Minibinder design against a Bacillales XkdX family protein

The target was an XkdX family protein from Bacillales, possibly a single domain of it, with this sequence: MESDYPVFNASQMLRFVHQDAYLKWIYADLLKKGHDSETALEVLFNGNVLEDSAMTDEYELYAKKGDKH

Its binding site was a mostly helical surface of aromatic and charged residues. The starting binder was this 87-residue minibinder: SNDDLRELLSHLRELVEELRRDPGMSSEVLGRKQRNMIEMRDYFRENAEGSGALEDLYRVDVLALSQDEFIEYLEEFVERMEEVVNQ

Backbone model:
Amino acid sequence: MESDYPVFNASQMLRFVHQDAYLKWIYADLLKKGHDSETALEVLFNGNVLEDSAMTDEYELYAKKGDKH
Amino acid sequence: SNDDLRELLSHLRELVEELRRDPGMSSEVLGRKQRNMIEMRDYFRENAEGSGALEDLYRVDVLALSQDEFIEYLEEFVERMEEVVNQ
């Protein structure tokens, strides 16, 4: 079935996180507490992107870096 | 350490800029940023020595603020917390 839900991608989520002051802070804090990067990004994705359609829309903007020919 | 608190202050300055860049922010987006601020504020309250000097700011009902009032609140919070962290 086509992707009506956002799909987690670690690089895409990292780019998305870097554009949001709060998410940047939480991400850094998760890393300081010993979580690896991918786990921290998945936690933020599940708690923020999947639960909020506006956040989903913004997240999707980062799927297409440099891919326009 | 105070380095963590200074880092969080830099994130609060970024939040102010986010709000200024979107003056027509929807009530849903504003509410999310207000709830994010409450969490960051709680971190300062729990981790900054001398944070009792900011008790009036901790009592503010952030969710009741307009976007302009929220910007003013954040700027005051950053200014006063910076003094606490850097004394």

Binder helix 1 ran past target K24, W25 and K32, while helix 2 covered target Y22 and W25 and reached the acidic D20 and D52. Every structure and outcome described here was computed, not measured.

The first candidate was R32L/M40Y. Binder R32 had formed a salt bridge with target D52 and touched M55, while M40 lay against target Y22 and W25. The variant was predicted to be a much weaker binder and could not be placed reliably. Either the lost charge or the added bulk could have been responsible.

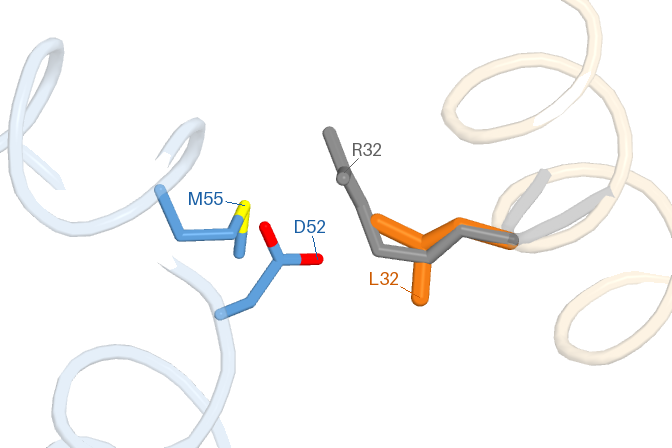
R32L is overlaid on the earlier pose, with the old side chain gray, the new one orange, and target D52 and M55 blue. Here and below, any dashes link polar atoms that lie close in one sampled model; a bond that most other predictions lack is treated as absent in the text.

H11E replaced a helix 1 histidine that rested on target K24 and W25. In the model, it appeared to impair binding severely. No dependable pose emerged, suggesting that a possible charge pair with the lysine could not replace ring packing.

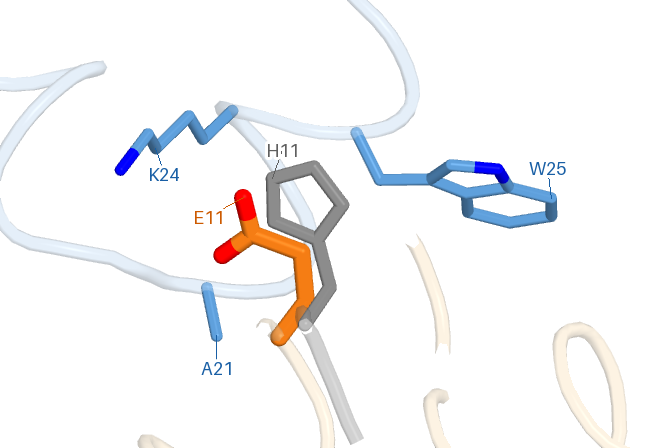
H11E is shown with target A21, K24 and W25.

H11Y exchanged the same histidine for tyrosine. Once it was introduced, the predicted interaction strengthened, and this design became the baseline. Y11 still touched target K24 and W25, and its larger ring probably covered the lysine's aliphatic stem and the tryptophan more fully.

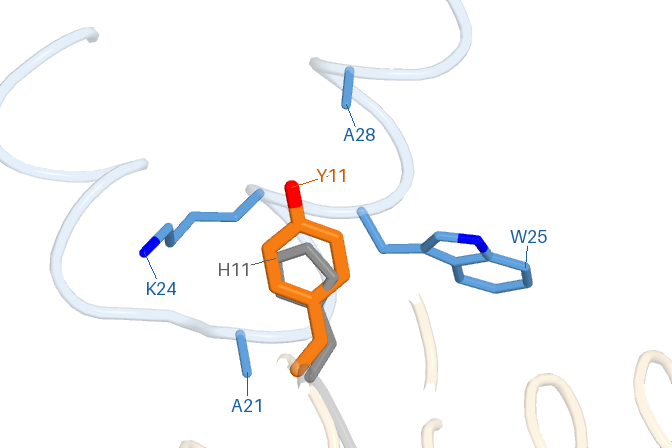
H11Y is shown with target A21, K24, W25 and A28.

V29P/M40F changed two helix 2 residues, a valine that grazed target E58 and the methionine on target Y22 and W25. Given this pair, expected binding was greatly diminished. F40 kept both aromatic partners, but P29 made no lasting contact and binder E28 left target A54. Proline may have distorted the helix, or the rigid phenyl ring may have fitted poorly.

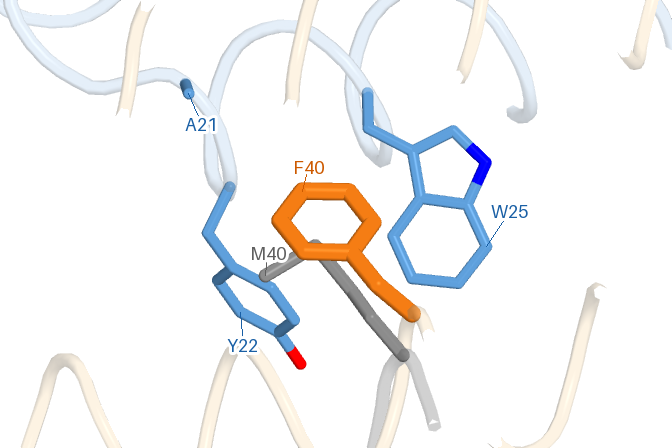
M40F is shown with target A21, Y22 and W25.

E18L/V29I altered that valine along with helix 1's E18, which hydrogen-bonded to the backbone of target A21 despite lying against the like-charged D20. The variant was computed to bind far more weakly than the baseline. L18 only brushed target Q19, I29 met target A54, and binder R32 switched from target E58, its baseline partner, to D52. Losing the backbone bond may have outweighed any relief from repulsion, although neither mutation was tested alone.

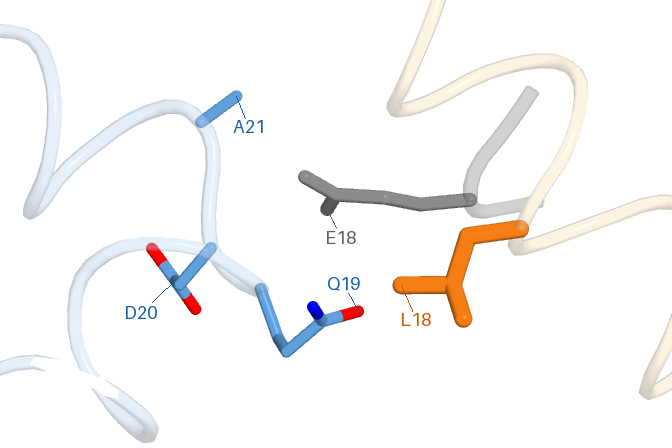
E18L is shown with target Q19, D20 and A21.

E14D shortened a helix 1 acid paired with target K24. It appeared to leave modelled binding about the same and was not kept. D14 preserved the salt bridge, presumably because the flexible lysine could accommodate either length.

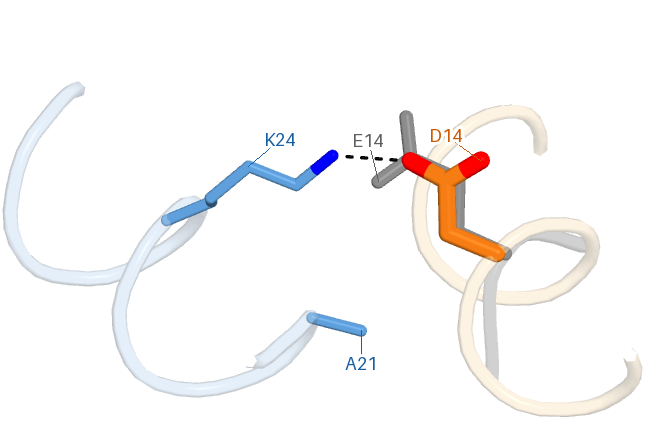
E14D is shown with target A21 and K24.

E39V replaced a helix 2 glutamate that lay against target Y22 and hydrogen-bonded to it. The predicted interaction persisted essentially unaltered, and the baseline stood. V39 touched both target Y22 and W25, so added nonpolar contact may have offset the missing bond.

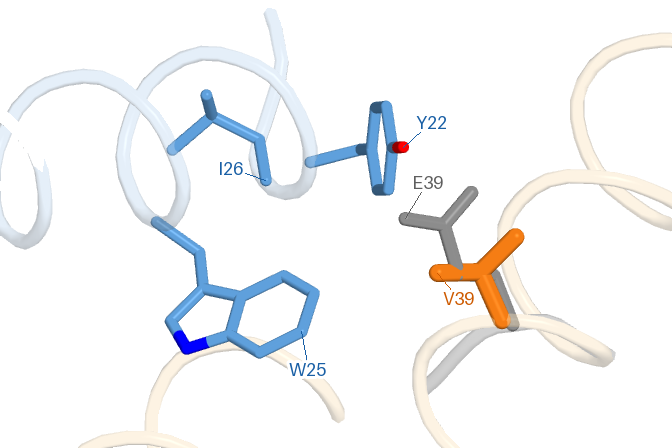
E39V is shown with target Y22, W25 and I26.

K33E reversed the charge of a helix 2 lysine bridged to target D20. Expected binding fell sharply, and the binder had no reliable placement. Turning an attraction into a repulsion beside this acid was the likely cause.

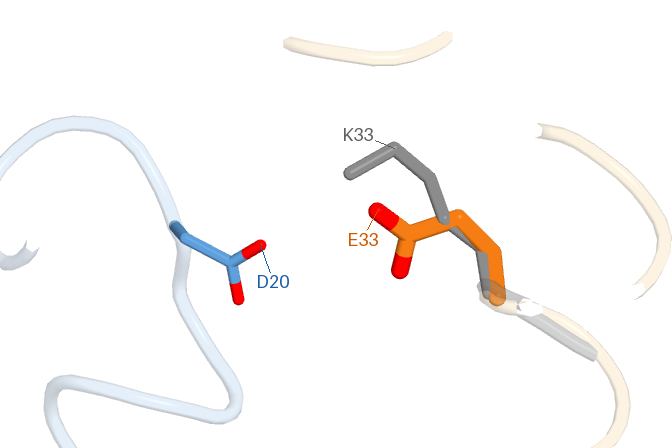
K33E is overlaid on the earlier pose beside target D20.

E14L/R32P removed the acid paired with target K24 and the arginine that contacted target M55 and E58. This was predicted to be a far weaker binder, with no trustworthy pose. Two salt bridges were forfeited and a proline, which lacks the backbone NH needed for helical hydrogen bonding, entered helix 2. Any of these could have mattered.

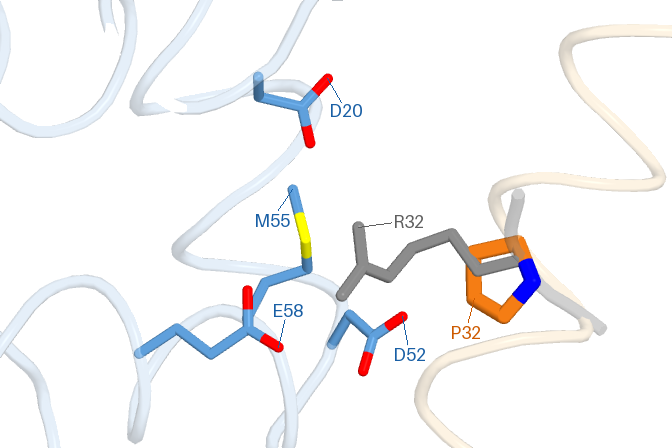
R32P is overlaid on the earlier pose with target D20, D52, M55 and E58.

E7W put tryptophan in place of a helix 1 glutamate paired with target K32. In the model, it greatly impaired binding and left the complex uncertain. A bulky neutral ring apparently could not stand in for the charge pair.

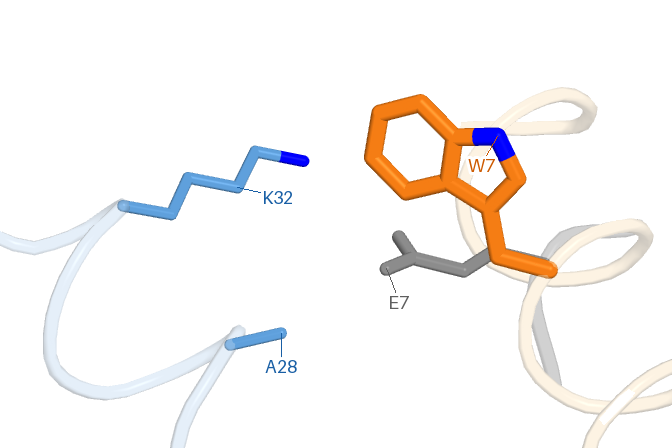
E7W is shown with target A28 and K32.

E18K/N36T changed the glutamate bonded to the backbone of target A21 and a helix 2 asparagine resting on target Y22. Once both were introduced, the predicted interaction weakened greatly, with no clear binding arrangement. Lysine might have complemented target D20, but its side chain cannot accept a hydrogen bond, and the branched threonine may separately have disturbed packing.

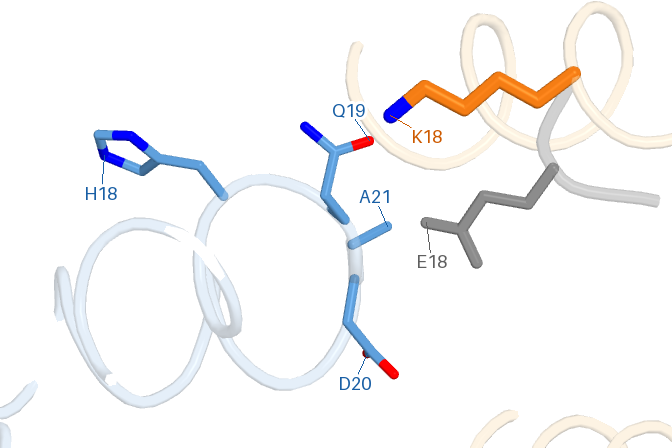
E18K is overlaid on the earlier pose with target H18, Q19, D20 and A21.

M40Y, now on its own, replaced the methionine against target Y22 and W25. Expected binding was much diminished. Y40 retained both partners and added a hydrogen bond to the backbone of target Y22, so the contacts did not explain the loss. A flexible side chain may fit these rings better than a third ring does, consistent with both earlier candidates carrying an aromatic here.

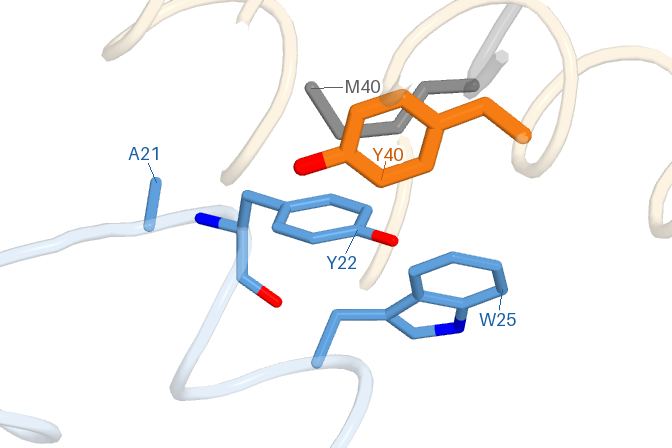
M40Y is shown with target A21, Y22 and W25.

L15M altered a helix 1 leucine that scarcely reached target A21. The variant was predicted to be neither stronger nor weaker and was set aside. M15 was just as peripheral, which probably explained the indifference.

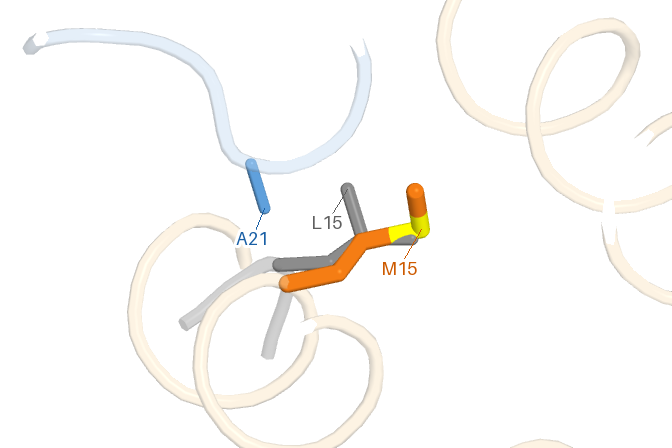
L15M is shown with target A21.

E28K/R32S changed helix 2's E28, which touched target A54 near the like-charged D52, and the arginine on target M55 and E58. Modelled binding appeared largely unaffected, so the baseline stayed. K28 formed a salt bridge with target D57, hydrogen-bonded to S53 and lay against S53 and A54. Binder S32 and R35 both engaged target D52. These gains may have balanced the loss of the arginine's contacts.

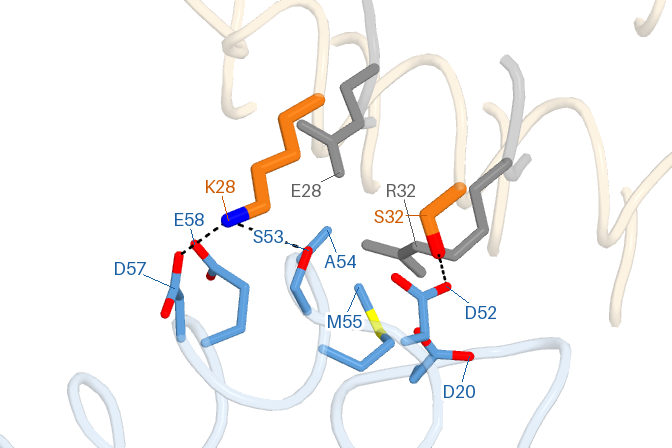
E28K/R32S is shown with target D20, D52, S53, A54, M55, D57 and E58.

R21A trimmed a helix 1 arginine that had no persistent target partner. The predicted interaction remained much as before, and the mutation was not retained. The alanine also made no lasting contact, as suited a position outside the interface.

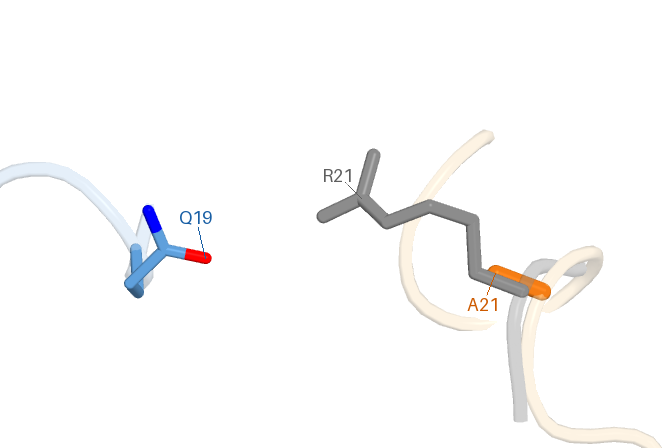
R21A is shown with target Q19.

E7I/L8I replaced the glutamate paired with target K32 and the neighboring leucine on target W25. Given these mutations, expected binding dropped steeply, and no pose was dependable. As with E7W, the lost salt bridge was a plausible cause, though two adjacent beta-branched residues could also have strained helix 1.

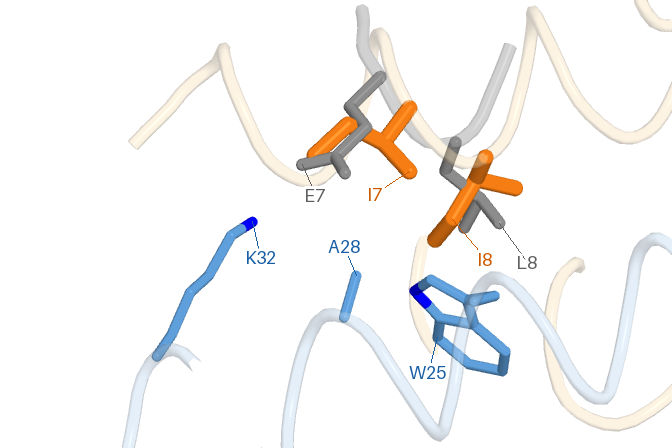
E7I/L8I is overlaid on the earlier pose with target W25, A28 and K32.

E28K/M40I changed the glutamate near target D52 and A54 and the methionine on target Y22 and W25. The variant was computed to be far weaker and could not be positioned with confidence. Because E28K had been tolerated alongside R32S, suspicion fell on isoleucine, which is shorter and stiffer than methionine.

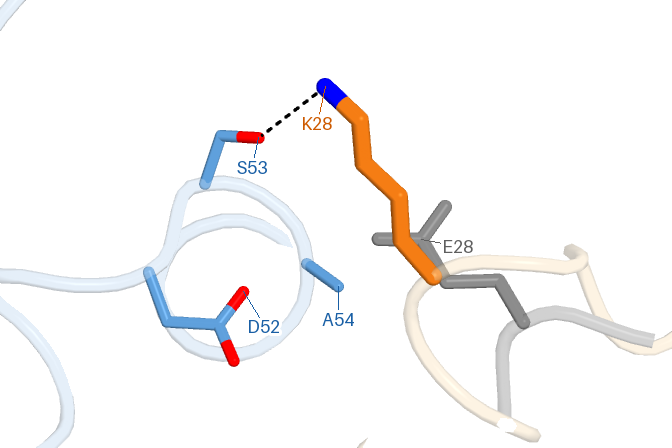
E28K is shown with target D52, S53 and A54.

E28K/V29T combined the same charge reversal with a change to the valine that grazed target E58. In the model, the pair enhanced binding, and it joined H11Y in the baseline. K28 again engaged target S53, A54 and D57, while T29 settled against target E58 and hydrogen-bonded to it. Binder R32 gained contact with target A54, and R35 bridged to target D52. Adding a positive charge and a hydroxyl while keeping the arginine probably suited this acidic patch, but neither mutation could be credited alone.

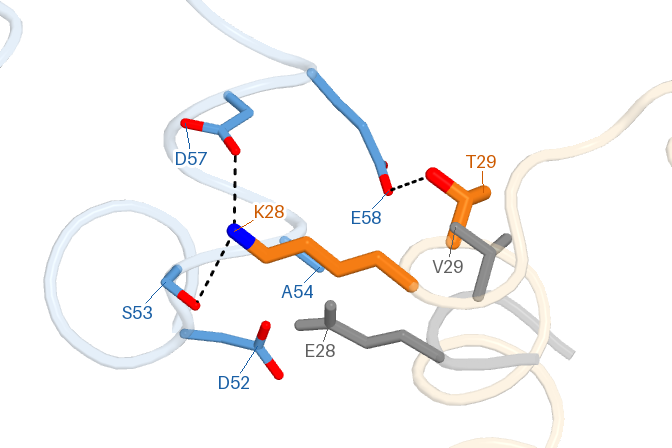
E28K/V29T is shown with target D52, S53, A54, D57 and E58.

The best design overall carried H11Y/E28K/V29T. It had a confidently modelled interface and was predicted to bind far better than the start. Its sequence was: SNDDLRELLSYLRELVEELRRDPGMSSKTLGRKQRNMIEMRDYFRENAEGSGALEDLYRVDVLALSQDEFIEYLEEFVERMEEVVNQ

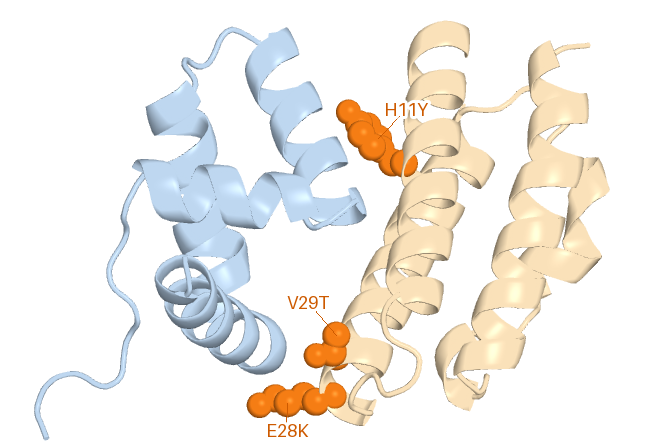
The final complex is shown with the target pale blue, the binder pale orange, and the H11Y, E28K and V29T side chains as orange spheres.

The predictions favored a binder that covered target Y22 and W25 with tyrosine at position 11 and flexible methionine at 40, supported by L8, N36 and Y43, none of which was varied alone. Around that center they favored complementary charges: acids at binder positions 7 and 14 facing target K32 and K24, and lysine at 33 facing target D20. The target's acidic stretch from D52 to E58 was best met by binder K28, T29, R32 and R35 together. Binder E18 seemed worth keeping for its bond to the target backbone, whereas positions 15, 21 and 39 tolerated the substitutions tried, as did 14 with a shorter acid.

The predictions most clearly disfavored glutamate at binder position 11 or 33, tryptophan at 7 and tyrosine at 40. On the less direct evidence of paired mutations, they also argued against proline in helix 2 and phenylalanine or isoleucine at 40.